An exposed β-strand flanked by helices poses a mixed chemical problem: a binder has to satisfy polar backbone groups while covering the aliphatic and aromatic side chains around them. The site studied here, on an NADPH-dependent FMN reductase from Gracilibacillus, was of this kind, and the binder was a nanobody (VHH). All structures and changes in binding described below were predicted, not measured.

Target sequence: MIMNNQSFIDELLENKEYTTEPHTTWSKKIEALDGFIFVTPEYNNNIPSGLKDHIDYLGSEWHHKAAGIVSYGSTLGIAASLALRTTLANLKIAAVEPQGAFSLFNDFEHIAIFKPMEVHHKRLEELIDDVVAWSTALQSIRKSQVLA

Starting nanobody: QVQLQESGGGLVQAGGSLRLSCAASGGTFGLVYMAWFRQAPGKAREFAAGIFISLGLTDYEDSVKGRFTISRDNAKNTMYLQMNSLKPEDTAVYYCAAAQFVLLGLRRSPENYDYWGKGTQVTVSS

Structure prediction before any mutation:
């Protein structure tokens, strides 16, 4: 399955209020959030094209917010995580340092058994704590820009 | 283009069980998360259950937790919803949905999902 920018745009523009409402709703949902946690696999050393399309469809809705990244793949999804960090930086998103990185081979077995490793819990807790802290801090920047 | 086809809906007495299926076709390579949403008459479409395709992690709305079980057969590209101990308030159209990524805080929001089935009716009689 491949979803490109043209196919996504055609689906949104296909006749009716639906074309307008889904785009407006996505924009409103992102704009209302102070921070994000992206959960993504790695394909060809990068994020999936569908994720990139969703990111690129908006602009200022992303600005001055915090994000965390959870990646997974046979090599922990590290290349996708690094690529995503560069995209988020361009959108003025503060990507926090802690991240989740899961191997489909090792961590999938543990997760499927419902016995997550203790180290993954600590990493995810640090990720969540930092996203909350940075999201809260960045609120003041966005509030001053509304007055400008 | 991904296509999602639900089946398994119908009429069932309260306390009964149904198993819904959602077959995915049309290039499912990039999908990472699938979910069941439901829409009761006069209400908004609401999340019921979801599953990470590769990770197998599941998420359930509180009202169905313990009664519904989501699962996936990756070889068949098919997601299932086993619904046990059904109640009249479970009456709704059930929609299969699929996403190419997850914003974790929006995993229960319809806007995170790129593809939708046409829905299958579940009616639970009292």
């Amino acid at each position: 399955m491949i979803m490109n920018n043209q196919s996504f745009i055609d689906e949104l523009l296909e006749n009716k209020e639906y074309t307008t409402e889904p785009h407006t709703t996505w924009s409103k949902k992102i704009e209302a959030l102070d921070g994000f946690i992206f959960v993504t696999p790695e394909y060809n050393n990068n994020i999936p094209s569908g994720l990139k399309d969703h990111i690129d469809y908006l602009g200022s809705e992303w600005h001055h917010k915090a994000a965390g990244i959870v990646s997974y793949g046979s090599t922990l999804g590290i290349a996708a995580s690094l690529a995503l960090r560069t995209t988020l930086a361009n959108l003025k998103i503060a990507a926090v340092e802690p991240q989740g990185a899961f191997s489909l081979f090792n961590d999938f077995e543990h997760i499927a058994i419902f016995k997550p490793m203790e180290v993954h819990h600590k990493r995810l807790e640090e990720l969540i704590d930092d996203v909350v802290a940075w999201s809260t801090a960045l609120q003041s920047i966005r509030k001053s820009q509304v007055l400008a | 283009q991904v296509q999602l086809q639900e089946s398994g809906g119908g009429l069932v007495q309260a306390g009964g069980s149904l198993r819904l299926s959602c077959a995915a076709s049309g290039g499912t390579f990039g999908l990472v998360y699938m979910a069941w949403f439901r829409q009761a008459p006069g209400k908004a479409r609401e999340f019921a259950a979801g599953i990470f395709i590769s990770l197998g992690l599941t998420d359930y709305e509180d009202s169905v937790k313990g009664r519904f079980t989501i699962s996936r057969d990756n070889a068949k590209n098919t997601m299932y919803l086993q619904m046990n101990s059904l109640k009249p308030e479970d009456t709704a159209v059930y929609y299969c949905a699929a996403a190419q990524f997850v914003l974790l805080g929006l995993r229960r929001s319809p806007e995170n999902y790129d593809y939708w089935g046409k829905g299958t009716q579940v009616t639970v009689s009292s």

Numbering is sequential along each chain and follows no antibody scheme. In the starting model, CDR3 residues V102 and L104 formed backbone hydrogen bonds with target strand residues V39 and I37, while CDR1 and CDR2 met target V39, P41, Y43 and Y72. Each design was compared with the parent sequence, the best one up to that point.

## Design 1: D114A+Y115R

In CDR3, D114 hydrogen-bonded to target H54, while Y115 had no consistent contact. The design scored below the parent sequence. No reliable pose emerged, but alanine cannot form that side-chain bond, which may have contributed.

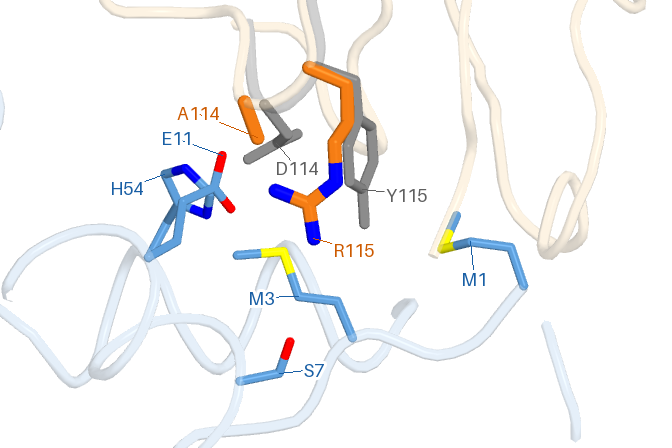
D114A+Y115R overlaid on the parent pose near target E11 and H54, with old side chains gray, new ones orange and target residues blue. Only one of the repeated predictions is pictured each time, with dashes for its possible hydrogen bonds; the description keeps to bonds found in a majority of the models.

## Design 2: G56S+L57G

Neither of these CDR2 residues had a stable target contact. This pair scored above the parent sequence and replaced it. S56 grazed target I111, and G57 remained free. The pose shifted: binder V32, S109 and E111 gained contacts with target Y72, K29 and H54, respectively, while others, including the D114 hydrogen bond, were lost. Altered loop flexibility may have helped, since the mutated residues' own contacts explained little.

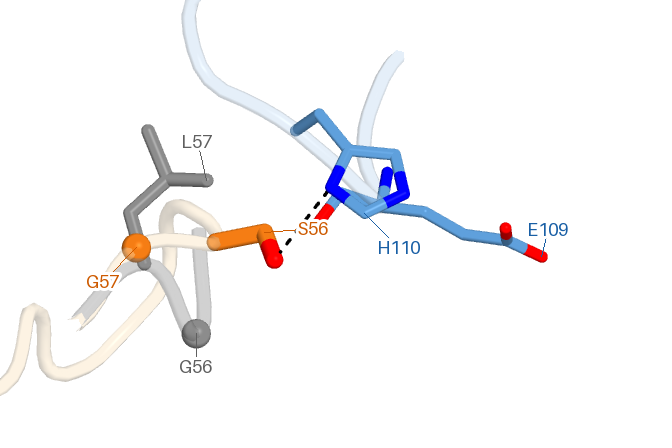
G56S+L57G near target E109 and H110, with the previous binder overlaid on the new pose.

## Design 3: F52L+S56T

In CDR2, F52 lightly touched target V39, as S56 did target I111. The result scored below the parent sequence. In a shifted pose, neither new residue held a contact. The smaller leucine may have fallen short of V39, or β-branched threonine may have constrained the loop.

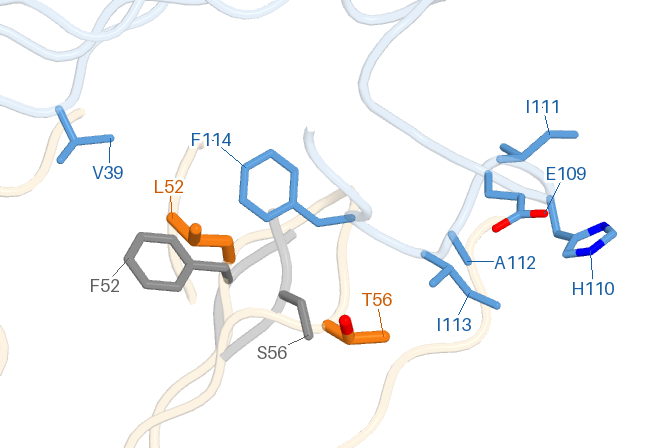
F52L+S56T with target V39, E109 and I111.

## Design 4: L103W+D114Q

L103, in CDR3, lay against target W26, F36 and F38, while binder D114 only brushed target G50 and H54. The design scored far below the parent sequence and could not be placed with confidence. Tryptophan was plausibly too large for a space already lined with aromatic rings, although its effect was not separated from that of D114Q.

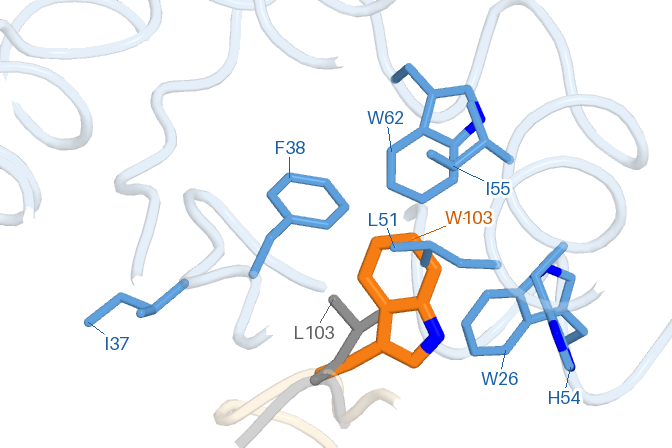
L103W among target W26, F38, L51 and W62.

## Design 5: L55V+E111H

CDR2 residue L55 rested on target Y72 and F108. CDR3 residue E111 contacted target T25 and W26, formed a salt bridge with K29 and bonded through its backbone to H54. Together the mutations scored far below the parent sequence, leaving no dependable pose. Histidine lacks the negative charge that complements lysine, and valine has less reach than leucine, so either could have been costly.

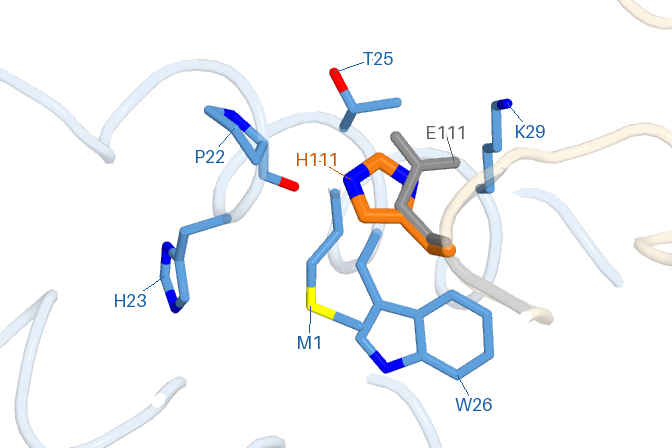
E111H overlaid on the parent pose beside target T25, W26 and K29.

## Design 6: L31R+V32L

In CDR1, L31 skimmed target Y43 and Y72, and V32 sat against target P41 and Y72. The design scored above the parent sequence and was carried forward. As the pose shifted, L32 kept both partners and added target V39, whereas R31 only grazed Y43. Fuller hydrophobic coverage by leucine was a plausible reason, though neither mutation was tested alone.

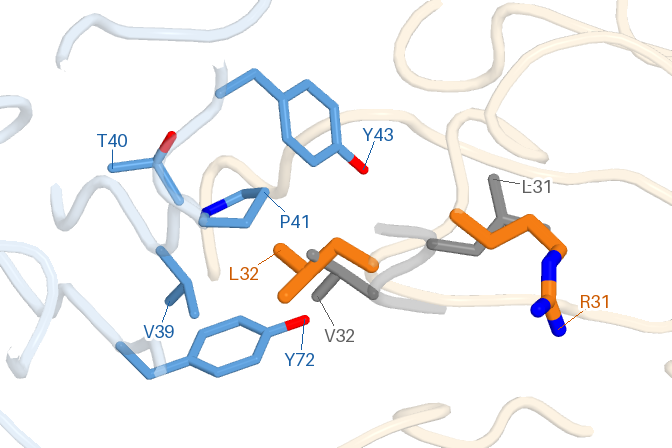
L31R+V32L with target V39, P41, Y43 and Y72.

## Design 7: Q100H+D114Q

Q100, in CDR3, packed against target P48 and hydrogen-bonded to the backbone of G50. Binder D114 had marginal contact with target G50 and H54. This combination scored far below the parent sequence. Its pose was uncertain, but a rigid imidazole may have been unable to reproduce the bond made by glutamine's flexible side chain.

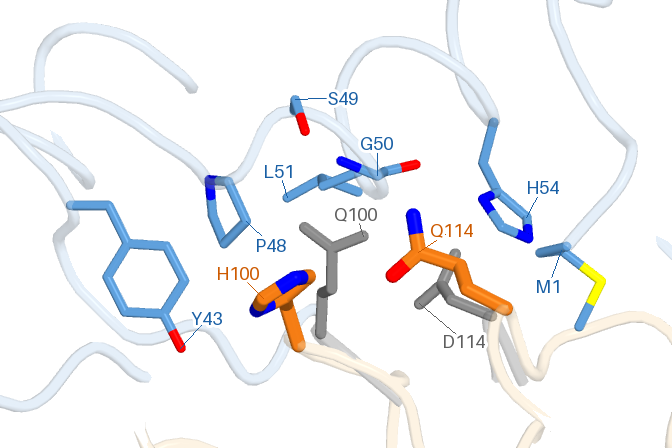
Q100H+D114Q overlaid on the parent pose near target P48, G50 and H54.

## Design 8: S54R+F101L

CDR2 residue S54 touched target Y72, and CDR3 residue F101 covered target G50, L51 and H54. The mutant scored far below the parent sequence, with no reliable placement. Leucine may have covered the helix less fully than a flat ring, and arginine may have been crowded where serine had fitted.

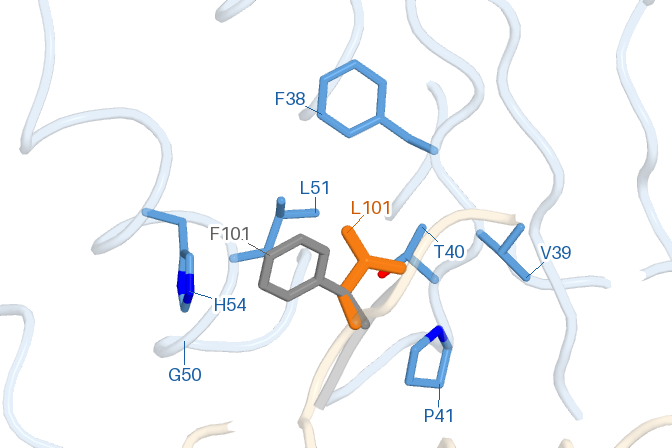
F101L overlaid on the parent pose with target G50, L51 and H54.

## Design 9: Q100I+N112R

Within CDR3, Q100 engaged target P48 and the G50 backbone, while N112 just reached target H54. Replacing both gave a design that scored far below the parent sequence and lacked a trustworthy pose. Isoleucine has no hydrogen-bonding side chain, so, like histidine, it may have given up the bond to G50. The added arginine could also have contributed.

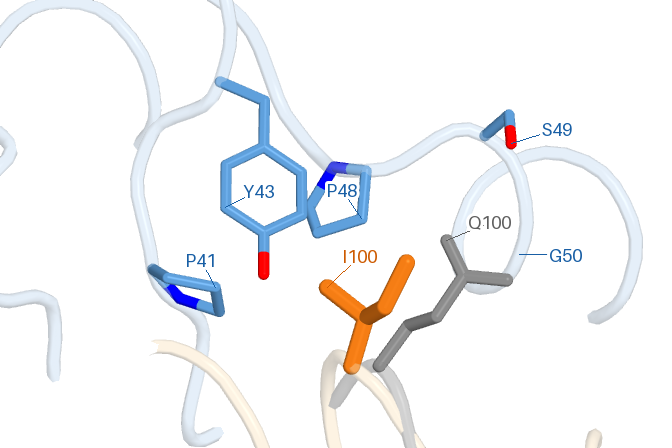
Q100I overlaid on the parent pose near target P48, S49 and G50.

## Design 10: R107F+E111F

In CDR3, R107 hydrogen-bonded to the backbone of target A112, and E111 paired with target K29 beside T25 and W26. The design scored far below the parent sequence. New contacts could not be assigned, but phenylalanine can supply neither polar interaction. As in design 5, loss of the salt bridge was a likely factor.

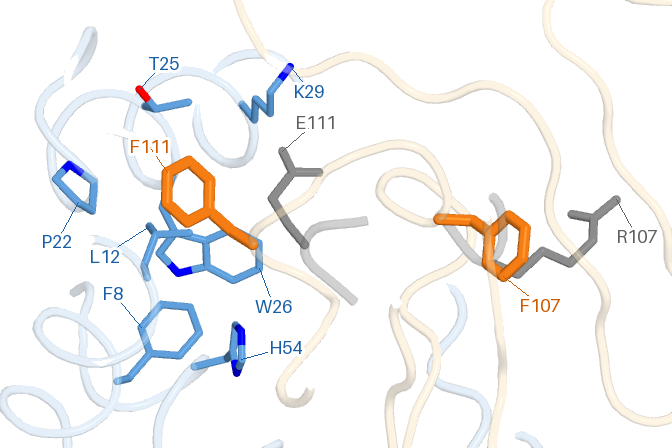
R107F+E111F with target T25, W26, K29 and H54.

## Design 11: L55G+D114R

L55 in CDR2 leaned on target Y72, and D114 in CDR3 lay at the fringe of target G50 and H54. These mutations scored far below the parent sequence and left the pose unresolved. Glycine, like valine earlier, probably withdrew hydrophobic contact from Y72, although the charge reversal at binder position 114 may also have mattered.

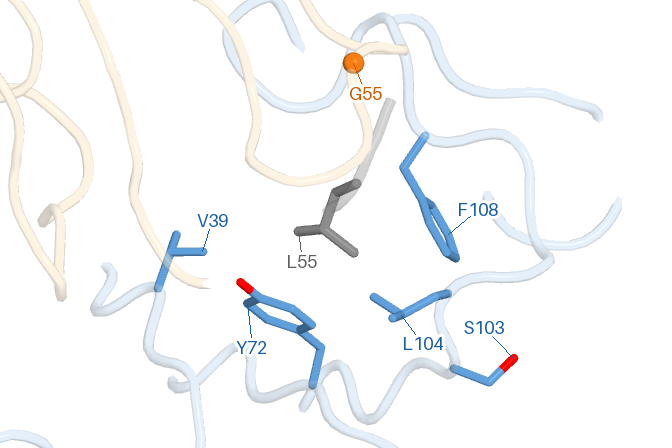
L55G overlaid on the parent pose near target Y72, L104 and F108.

## Design 12: S56N+L103H

CDR2 residue S56 now contacted target E109, while CDR3 residue L103 sat among target W26, F36 and F38. The pair scored far below the parent sequence, and no convincing pose was found. Burying polar histidine there was probably unfavorable. Alongside design 4, this suggested a need for both moderate size and nonpolar character.

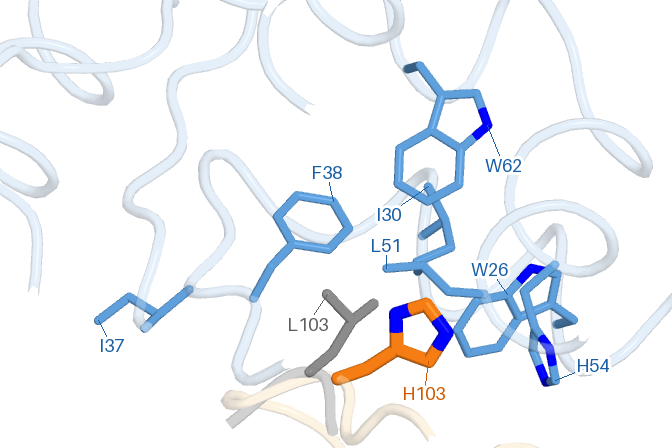
L103H overlaid on the parent pose among target W26, I30 and F38.

## Design 13: D59Y+F101Q

D59, in CDR2, brushed target I113, and F101, in CDR3, lay across target G50, L51 and H54. This design scored far below the parent sequence. Its placement was doubtful, but glutamine, like leucine in design 8, lacked the broad aromatic face that seemed to suit this helix.

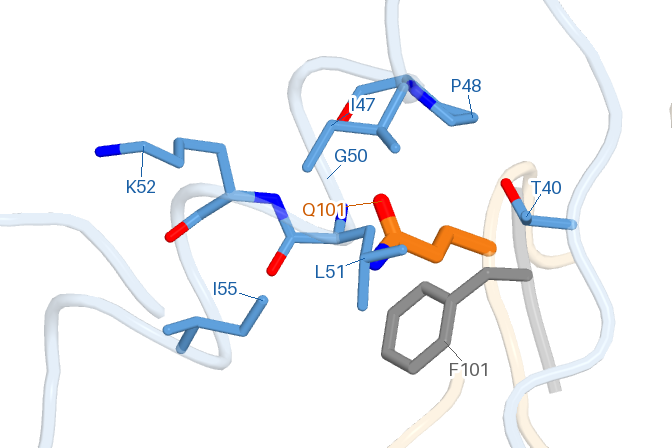
F101Q overlaid on the parent pose with target T40, G50 and L51.

## Design 14: Q100H+L106G

In CDR3, Q100 met target P48 and the G50 backbone, and L106 nestled against target W26, K29 and L33. The variant scored far below the parent sequence, without a well-defined pose. Glycine removed a hydrophobic side chain and may have loosened the loop. However, Q100H also appeared in design 7, so the cost of L106G itself remained unknown.

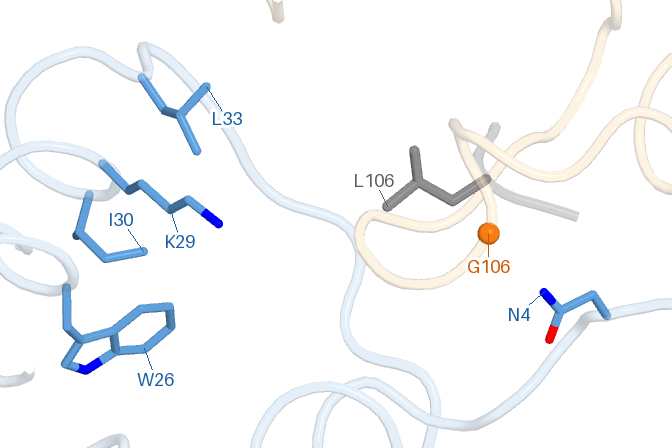
L106G beside target W26, K29, I30 and L33.

## Design 15: T28S+S56G

CDR1 residue T28 grazed target Y43, and CDR2 residue S56 rested against target E109. The design scored above the parent sequence and was kept. S28 still grazed Y43, and G56 only skimmed E109. With a shift in pose, binder R31 packed against target P41 and Y43 and hydrogen-bonded to the E42 backbone, while binder L32 lost its packing with target V39, P41 and Y72. The benefit was probably indirect, through this repositioning of CDR1.

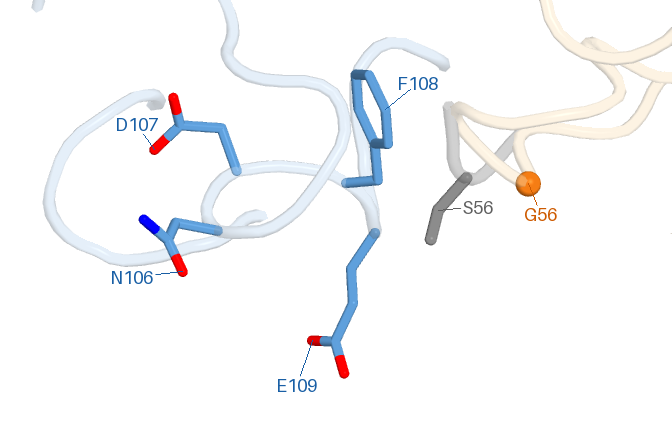
S56G near target D107, F108 and E109.

## The final design

Design 15 was the best overall and scored far above the starting nanobody, with moderate confidence in its predicted interface. It carried T28S+L31R+V32L+L57G, since position 56 had returned to glycine. CDR3 was unchanged.

Final sequence: QVQLQESGGGLVQAGGSLRLSCAASGGSFGRLYMAWFRQAPGKAREFAAGIFISLGGTDYEDSVKGRFTISRDNAKNTMYLQMNSLKPEDTAVYYCAAAQFVLLGLRRSPENYDYWGKGTQVTVSS

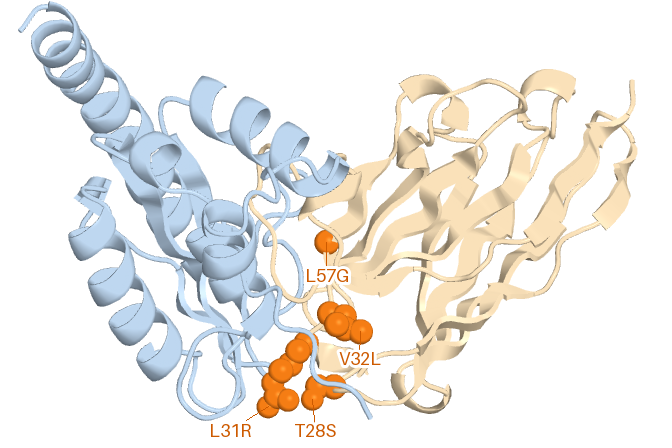
The final complex, with the target pale blue, the binder pale orange and side chains that differ from the start as orange spheres.

## What the predictions favored

CDR3 carried most of the modelled interface, with V102 and L104 pairing their backbones with target V39 and I37. Around this pairing, the predictions favored glutamine at binder position 100 for the target G50 backbone, an aromatic ring at 101 against target L51 and H54, and leucine-sized hydrophobic residues at 103 and 106 around target W26. They also favored an acidic residue at 111 opposite target K29, which binder S109 contacted as well.

Outside CDR3, the preferred model placed binder F52 on target V39, binder L55 on target Y72 and F108, and the long side chain of binder R31 along target P41 to Y43. Every predicted gain came from CDR1 or CDR2 and accompanied a shift in pose.

The predictions argued against bulky or polar replacements at binder position 103, shortening L55 or L106, and removing the amide of Q100, the ring of F101 or the charge of E111. Every design that replaced D114 also scored below its parent sequence. Because mutations were always made in pairs, these preferences for individual positions remain inferences.